Antibody Fv variants against a PTS system IIB subunit

The target was the lactose/cellobiose-specific IIB subunit of a PTS system from Bacillota.

Target sequence: MKKILIACGSGVATSTVANQKISAYLDEHGFAGKYKIEQCQVSEVVEKSGNVDFCVSTTLVSGDVKCPVLAGLPLLTGVGLDKLYASILEEMQK

Starting Fv: VH: EVQLVQSGAEVKKPGESLKISCKGSGYNFANHLMGWVRQMPGKGLEWMGDIYPESGEITYSEKFKVQVTISADKSISTAYLQWSSLKASDTAMYYCARNGYDESGEGIAGIDYWGQGTLVTVSS VL: DIVMTQTPLSLSVTPGQPASISCRSSQSVLNSDGNNALHWYLQKPGQSPQLLIYKASNRFSGVPDRFSGSGSGTDFTLKISRVEAEDVGVYYCSQRYDPPLTFGQGTKVEIK

Modelled complex:
């Protein structure tokens, strides 16, 4: 059971978009029921990073982050999506 | 009613500096990439770069990254494109261009709204 | 860089007749999520570009249903089932798969 943290710099709508895309991708690639996603503000990432396997953030995260952080802006823009999904799959397989 | 309103046309001489603006309204400005696209007279469209105003992260086209500076001030919902020293070859129409979300997130992944354009003419 | 090649570059159409524009990318723009990062724009005379079709086949809000997009991977088509006078302008395809973001050369559509 992998725990994934999704962080956005602004409103709930952008975190929800990212969650939906990651969930759909993982379910399609054999990980249905094998992960949990928590959404948070970017300001909460340092605090929450110790309790998750990795983070996908649509904005810059600073501070002492205790987990890997993947750059998630492609989930909103569509640019570089394949590279991001490959990185997510890599984290899922660790 | 998303609107992108750009500053007015500019006539400049080579070597002068310039900063043009694009004000976004009708949406959460900080949450959308704002891009700049150049159209030289009689030519097609060239992407110059994007800024994500929430973080201030910028991606430049390699062609333009030493020629221009992209910036934004999210407190006034405004993006900027600036030159420190203009050249005659900078004569062009410049558009700001908002990136939308895809259909699952209330938007589309691509440029969904364009500014009216700012004509920059550089001549001696 | 992903090169976008449009054909034809110019098209003269009798009103009411169909038009078809091809766009080919130098590499696939199909994301592993099944979506093509391929968009179509129209720049009417004296205006800024406007979005017509996103993700290869989806009409943007307010775009008439006489416009349709198709294709996947590297080969894409924009069709206008019956060209009207207001459809005059330059049509661009664009990829948003990887930076730098690139546009086709444009296809100028005129009424004859």
């Amino acid at each position: 059971m992998k725990k994934i943290l999704i962080a956005c710099g602004s409103g709930v709508a952008t975190s929800t978009v990212a969650n939906q895309k990651i969930s759909a991708y993982l379910d399609e690639h054999g990980f249905a029921g094998k992960y949990k996603i928590e959404q948070c503000q970017v300001s909460e990432v340092v605090e929450k990073s110790g309790n998750v396997d990795f983070c996908v953030s649509t904005t810059l995260v600073s501070g002492d982050v205790k987990c890997p952080v993947l750059a998630g802006l492609p989930l909103l823009t569509g640019v570089g999506l394949d590279k991001l999904y490959a990185s997510i799959l890599e984290e899922m397989q660790k | 009613e998303v609107q992108l309103v750009q500053s007015g046309a500019e006539v400049k001489k080579p070597g002068e500096s310039l900063k043009i603006s694009c004000k976004g309204s009708g949406y959460n400005f900080a949450n959308h990439l704002m891009g700049w696209v150049r159209q030289m007279p009689g030519k097609g469209l060239e992407w110059m770069g994007d800024i994500y105003p929430e973080s201030g992260e910028i991606t430049y086209s390699e062609k333009f990254k030493v020629q221009v500076t992209i910036s934004a001030d999210k407190s006034i919902s405004t993006a900027y494109l600036q030159w420190s020293s203009l050249k005659a070859s900078d004569t062009a129409m410049y558009y700001c261009a908002r990136n939308g979300y895809d259909e699952s997130g209330e938007g589309i992944a691509g440029i969904d709204y364009w500014g009216q354009g700012t004509l920059v003419t550089v001549s001696s | 860089d992903i090169v976008m090649t449009q054909t034809p570059l110019s098209l003269s159409v009798t009103p009411g007749q169909p038009a078809s524009i091809s766009c080919r990318s130098s590499q696939s723009v199909l994301n592993s999520d099944g979506n093509n990062a391929l968009h179509w724009y129209l720049q009417k005379p004296g205006q800024s570009p406007q979005l017509l079709i996103y993700k290869a086949s989806n009409r943007f809000s307010g775009v008439p249903d006489r416009f349709s997009g198709s294709g996947s991977g590297t080969d894409f088509t924009l069709k206008i089932s019956r060209v009207e006078a207001e459809d005059v302008g330059v049509y661009y395809c664009s990829q948003r798969y990887d930076p730098p973001l690139t546009f086709g050369q444009g296809t100028k559509v005129e009424i004859k």

All structures and binding outcomes here were predicted by computation, and none was measured.

With glutamate in place of H:Gly100, predicted affinity increased. (H: and L: mark the binder's heavy and light chains, target residues have no prefix, and each chain is numbered sequentially.) This CDR-H3 glycine had only grazed Leu76, and the glutamate made no steady contact with the target, while H:Asn31 lost its packing against Thr14. The contacts did not explain the gain. This variant became the reference, the best design so far and the basis for the next substitution.

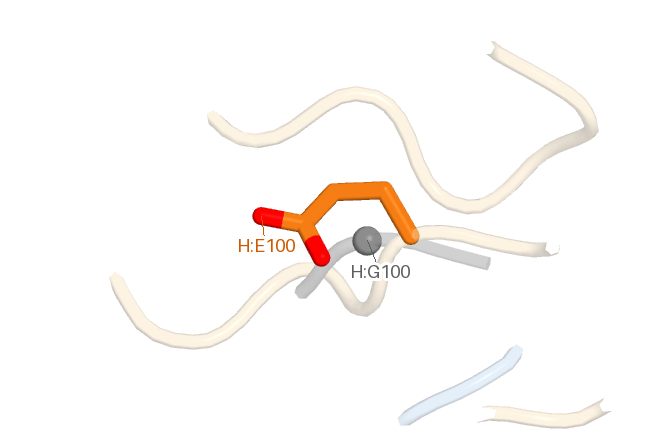
Glutamate (orange) in place of H:Gly100 (gray), with no target residue, blue in these close-ups, near enough to be drawn. These views use one predicted model apiece and draw its polar contacts as dashes; a bond that most other predictions lack is treated as absent in the text.

Phenylalanine in place of H:Asn31 was predicted to weaken binding. The CDR-H1 asparagine had sat at the edge of the interface, just reaching Ser10, and the variant could not be placed on the target with confidence. A bulky aromatic ring may have fitted poorly beside that small polar loop residue. The asparagine stayed.

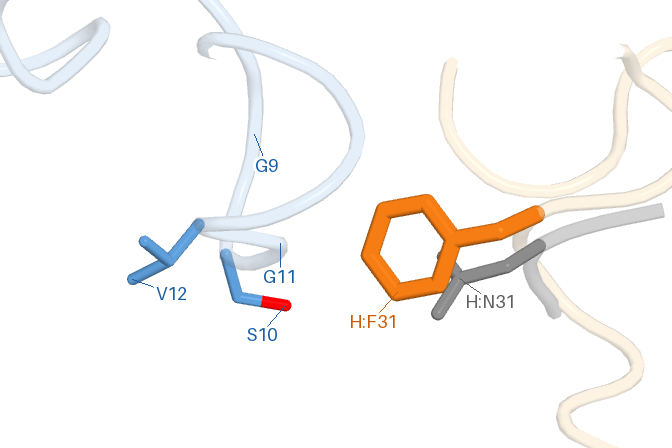
Phenylalanine in place of H:Asn31, with target residues Gly9, Ser10, Gly11 and Val12.

Arginine in place of L:Leu101 sharply decreased predicted affinity. The leucine, in CDR-L3, had rested against Val79 in a target loop, pairing two nonpolar side chains. No reliable pose emerged for the variant, but a long, charged side chain would plausibly be costly to bury against a valine. The reference was unchanged.

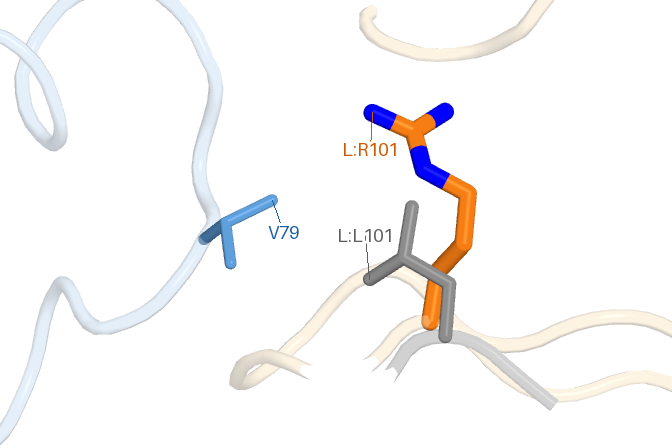
Arginine in place of L:Leu101 near Val79, with the variant laid onto the earlier design's pose.

The variant with glutamate in place of L:Asp33 was expected to be a stronger binder. The CDR-L1 aspartate had only brushed Leu81, whereas the glutamate packed against it and formed a salt bridge with Lys21 on a target helix. Both side chains carry the same charge, so the likely benefit was reach: an extra methylene brought the carboxylate to the lysine and offered the leucine more nonpolar surface. Elsewhere, H:Glu103 gained contact with Val17, and L:Asn31 lost its packing against Leu81. The substitution was carried forward.

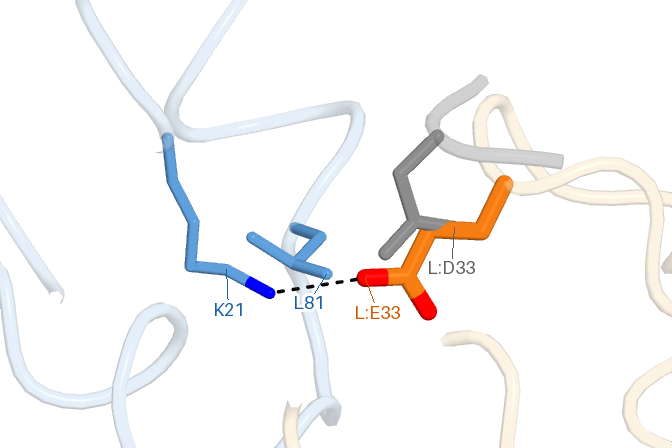
Glutamate in place of L:Asp33, with Lys21 and Leu81 of the target.

Predicted affinity decreased with threonine in place of L:Asp98. In CDR-L3, the aspartate had made glancing contact with Val79, Gly80 and Lys83. The threonine still skimmed the first two but no longer reached the lysine. Opposite charges attract even without close contact, so removing the acid near Lys83 may explain the loss. The reference kept its aspartate.

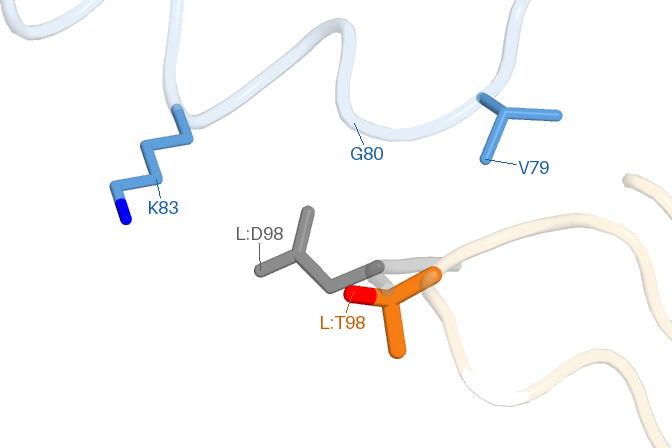
Threonine in place of L:Asp98, shown with Val79, Gly80 and Lys83.

Glycine in place of L:Arg96 left predicted affinity about the same. This CDR-L3 arginine had hydrogen-bonded to the backbone of Thr77 and leaned on Val79. The glycine made only faint contact with Gly78 and Val79, and H:Glu103 lost its packing against Val17. Perhaps the arginine's contacts had only just repaid the cost of confining a flexible, charged side chain. The variant did not replace the reference.

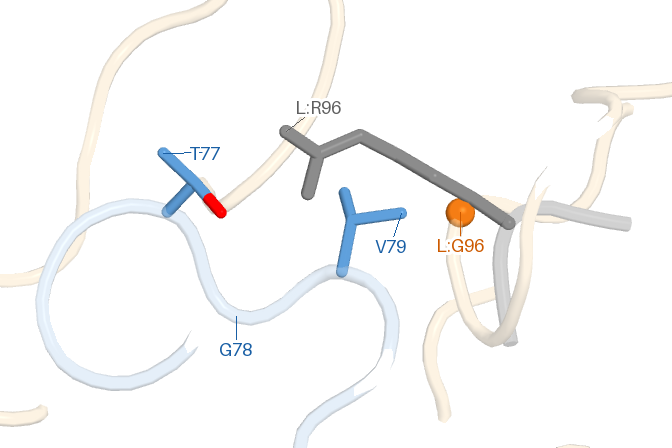
Glycine in place of L:Arg96, shown with Thr77, Gly78 and Val79.

Leucine in place of L:Glu33, together with threonine in place of L:Asp98, was predicted to weaken binding greatly. The pair removed both the acid that bridged to Lys21 and the acid near Lys83, and the modelled complex was too uncertain to show new contacts. The threonine alone had cost less on the same reference, which suggested that the leucine added to the damage. Leucine could in principle pack against Leu81, but it cannot form a salt bridge. Neither substitution was kept.

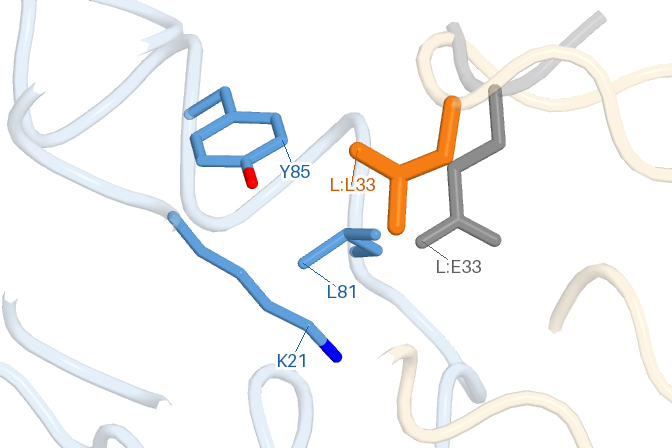
Leucine in place of L:Glu33, with target residues Lys21, Leu81 and Tyr85.

With valine in place of H:Tyr52, the Fv was expected to bind about as well as the reference. The CDR-H2 tyrosine had lain across Leu73, Leu76 and Thr77, while the smaller valine reached only Leu73. Nonpolar contact with that leucine was apparently enough here, with little net contribution from the rest of the ring. The tyrosine remained.

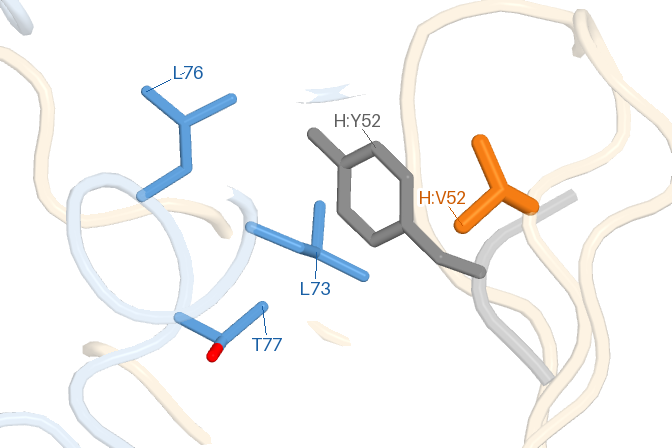
Valine in place of H:Tyr52, shown with Leu73, Leu76 and Thr77.

A variant combining glycine in place of H:Glu100 with tyrosine in place of H:Glu106 increased predicted affinity. Neither residue at H:100 held a steady contact. At H:106, also in CDR-H3, the glutamate had likewise had none, but the tyrosine packed against Val17 and Lys21, as a ring can do against a valine and the hydrocarbon stem of a lysine. Meanwhile H:Tyr101 lost its packing against Leu76, as did H:Glu103 against Val17. The tyrosine's contacts offered a plausible explanation, although neither substitution was tested alone on this reference. Both were carried forward, returning H:100 to its starting glycine.

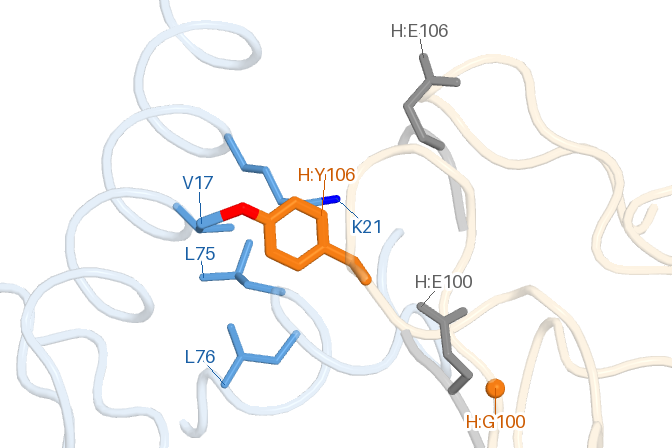
Tyrosine in place of H:Glu106 and glycine in place of H:Glu100, with Val17, Lys21, Leu75 and Leu76, and the old binder laid onto the new pose.

Threonine in place of H:Asn99 and lysine in place of L:Asp98 together gave what was expected to be a much weaker binder. In the reference, the CDR-H3 asparagine had lightly touched Thr77, and L:Asp98 now formed a salt bridge with Lys83. The variant had no trustworthy pose. Reversing the charge next to Lys83 could have turned attraction into repulsion, but the heavy-chain substitution may also have contributed. Both were dropped.

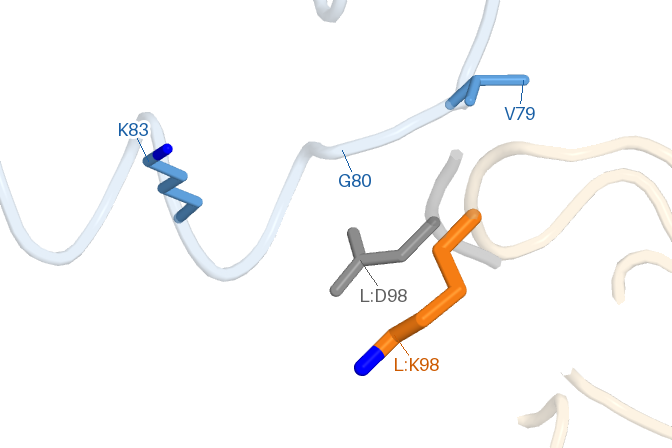
Lysine in place of L:Asp98, with target residues Val79, Gly80 and Lys83.

Isoleucine in place of H:Glu57 was predicted to strengthen binding. The CDR-H2 glutamate had packed only against Leu73. The isoleucine kept that contact and added Thr59 and Leu60 in a neighbouring loop. A patch made of leucines and a threonine is largely nonpolar, so it probably suited a branched hydrocarbon better than a carboxylate, which prefers to stay in water. This variant became the reference.

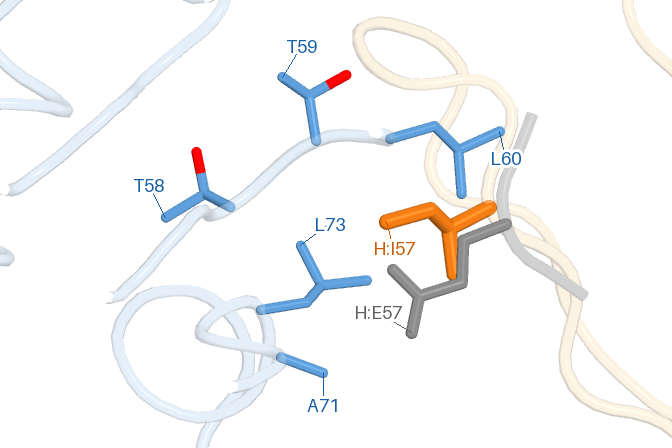
Isoleucine in place of H:Glu57, shown with Thr58, Thr59, Leu60, Ala71 and Leu73.

Alanine in place of H:Gly107 made no appreciable difference to predicted affinity. The CDR-H3 glycine had lacked a steady contact, and the alanine settled against Thr77. H:Asn99 also gained a hydrogen bond to the Thr77 backbone, while H:Ala109 took over from H:Ile108 against Gly78. The loop seemed to have rearranged its contacts without a net benefit, and the glycine stayed.

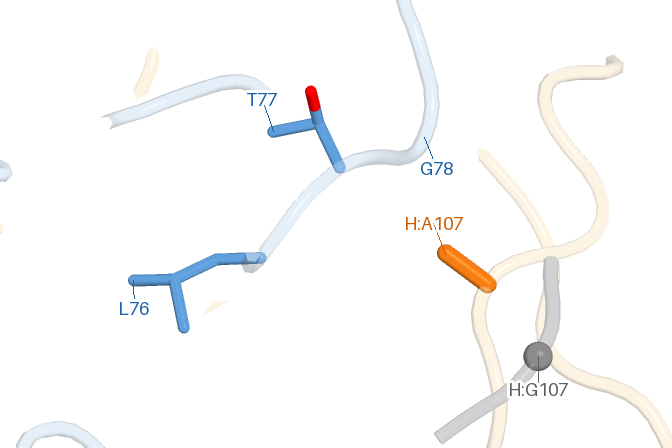
Alanine in place of H:Gly107, shown with Leu76, Thr77 and Gly78.

With histidine in place of H:Glu54, predicted affinity decreased. The CDR-H2 glutamate had hydrogen-bonded to both the side chain and the backbone of Ser10. The histidine packed against Gly9 and Ser10 and bonded to their backbones, but lost the bond to the serine hydroxyl. A carboxylate may have been the better acceptor for this loop, even though the ring touched more of it. The glutamate was retained.

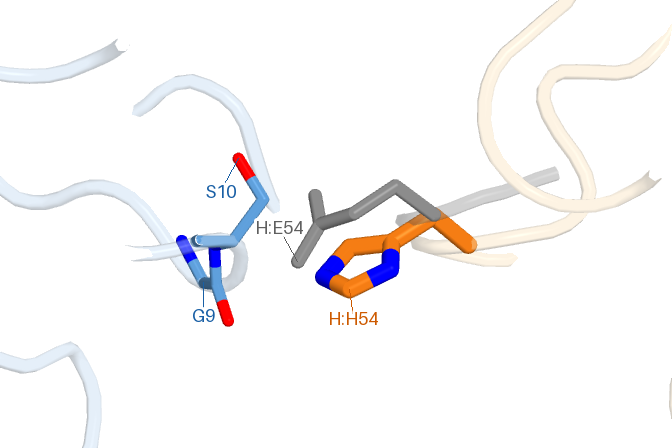
Histidine in place of H:Glu54, with Gly9 and Ser10 of the target.

Glutamine in place of H:Asn31 was predicted to leave binding essentially unchanged. Both amides only grazed Thr14, so the longer side chain found no new partner. This peripheral position appeared to tolerate a similar polar residue more readily than it had the phenylalanine. The reference stayed as it was.

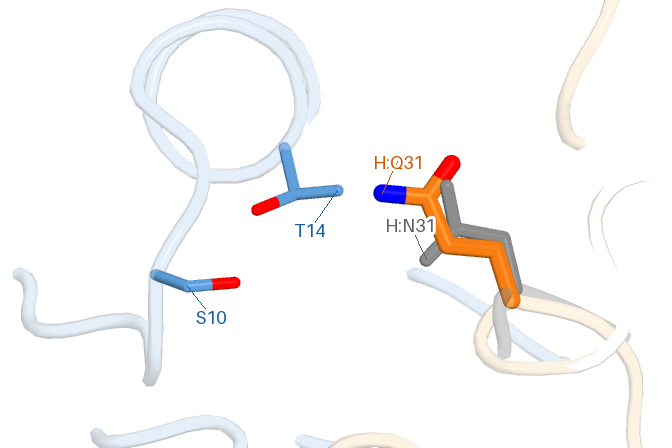
Glutamine in place of H:Asn31, shown with Ser10 and Thr14.

Predicted affinity held about level with histidine in place of L:Arg96. The arginine had packed against Val79, whereas the histidine only skirted Gly78 and Val79. As with the earlier glycine, the result suggested that the arginine side chain contributed little overall. The histidine was not adopted.

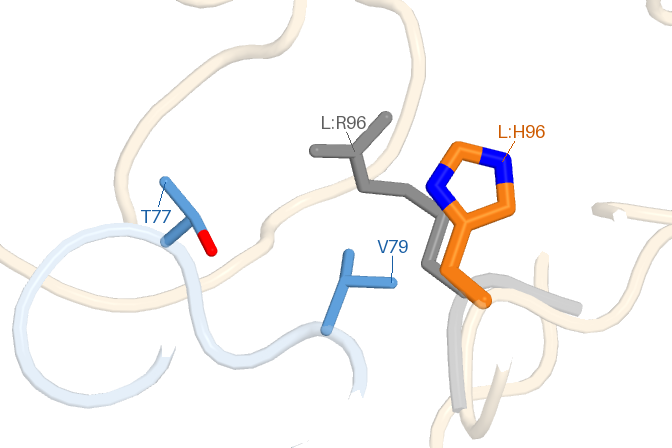
Histidine in place of L:Arg96, with target residues Thr77 and Val79.

Glutamate in place of H:Tyr106, combined with glycine in place of L:Arg96, was predicted to strengthen binding. The tyrosine had been resting against Val17, and the restored glutamate formed a salt bridge with Lys21. The glycine gave up the arginine's packing against Val79 for light contact with Gly78, Val79 and Gly80. H:Ile108 came away from Gly78, while H:Ala109 packed against Gly78 and Val79 and made a backbone-to-backbone hydrogen bond with Thr77. Removing the arginine may have let CDR-H3 settle closer to the target. However, that substitution alone had been neutral on an earlier reference, so the gain could be credited only to the pair. Both entered the reference.

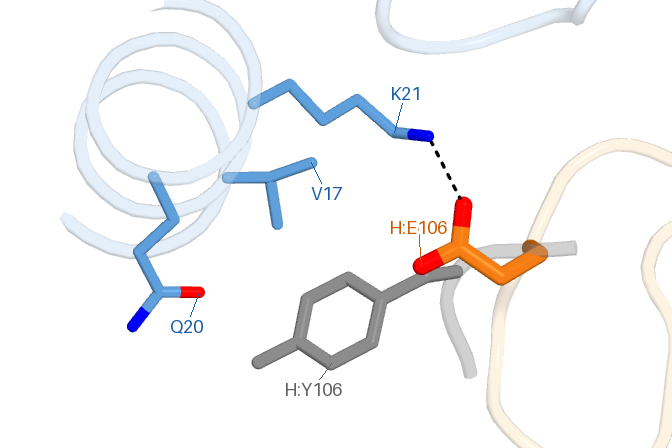
Glutamate in place of H:Tyr106, shown with Val17, Gln20 and Lys21.

Histidine in place of L:Ser32, along with glutamine in place of L:Asp98, brought a large decrease in predicted affinity. The CDR-L1 serine had held Asp82 through both a backbone and a side-chain hydrogen bond. The histidine kept only the backbone bond and packed against Tyr25 and Tyr85. The glutamine lost the aspartate's salt bridge and packing with Lys83, merely brushing Val79, Gly80 and Lys83. The pose also shifted, separating H:Glu106 from Lys21 and costing H:Ala109 its contacts with Thr77 and Val79. Added bulk, lost charge or both could have been responsible, and neither substitution was kept.

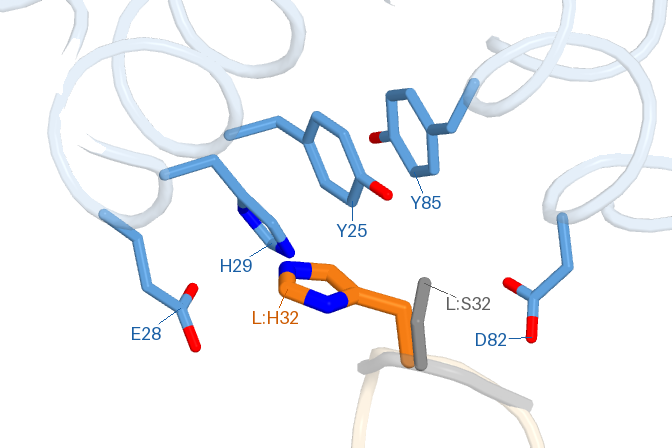
Histidine in place of L:Ser32, with target residues Tyr25, Glu28, His29, Asp82 and Tyr85.

The best design overall was the reference left standing: VH: EVQLVQSGAEVKKPGESLKISCKGSGYNFANHLMGWVRQMPGKGLEWMGDIYPESGIITYSEKFKVQVTISADKSISTAYLQWSSLKASDTAMYYCARNGYDESGEGIAGIDYWGQGTLVTVSS VL: DIVMTQTPLSLSVTPGQPASISCRSSQSVLNSEGNNALHWYLQKPGQSPQLLIYKASNRFSGVPDRFSGSGSGTDFTLKISRVEAEDVGVYYCSQGYDPPLTFGQGTKVEIK

It differed from the start by isoleucine in place of H:Glu57, glutamate in place of L:Asp33 and glycine in place of L:Arg96, since H:100 and H:106 had returned to their starting residues. Its interface was modelled with confidence, and it was expected to be a much stronger binder than the starting Fv.

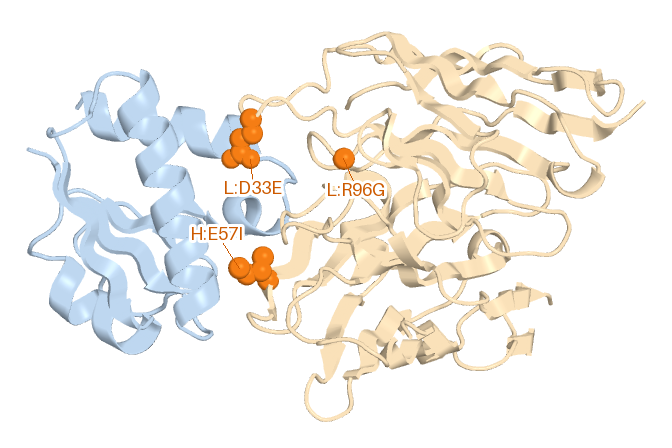
The whole final complex, with the target in pale blue, the binder in pale orange and the side chains that differ from the start as orange spheres.

Taken together, the predictions favored acidic side chains facing the target's lysines: glutamate at L:33, long enough to reach Lys21, and aspartate at L:98 beside Lys83. In the best design, H:Glu106 also paired with Lys21. They favored nonpolar side chains against the nonpolar patches, with isoleucine at H:57 against Thr59 and Leu60, tyrosine or valine at H:52 against Leu73, and leucine over arginine at L:101 near Val79. Hydrogen bonds completed the modelled interface, with L:Ser32 and L:Tyr97 holding Asp82, and the backbones of H:Gly107, H:Ala109 and L:Tyr97 pairing with those of Leu76, Thr77 and Gly80. That close fit of CDR-H3 came with glycine at L:96 and glutamate at H:106 together.

The predictions argued against removing the acids at L:33 and L:98, and against arginine at L:101, phenylalanine at H:31 or histidine instead of glutamate at H:54. Histidine at L:32 and threonine at H:99 remained suspect, though each was tested only alongside a loss of L:Asp98. Extra contact did not reliably raise predicted affinity, and the most readily explained gains came from matching a side chain's charge, length and polarity to the surface it faced.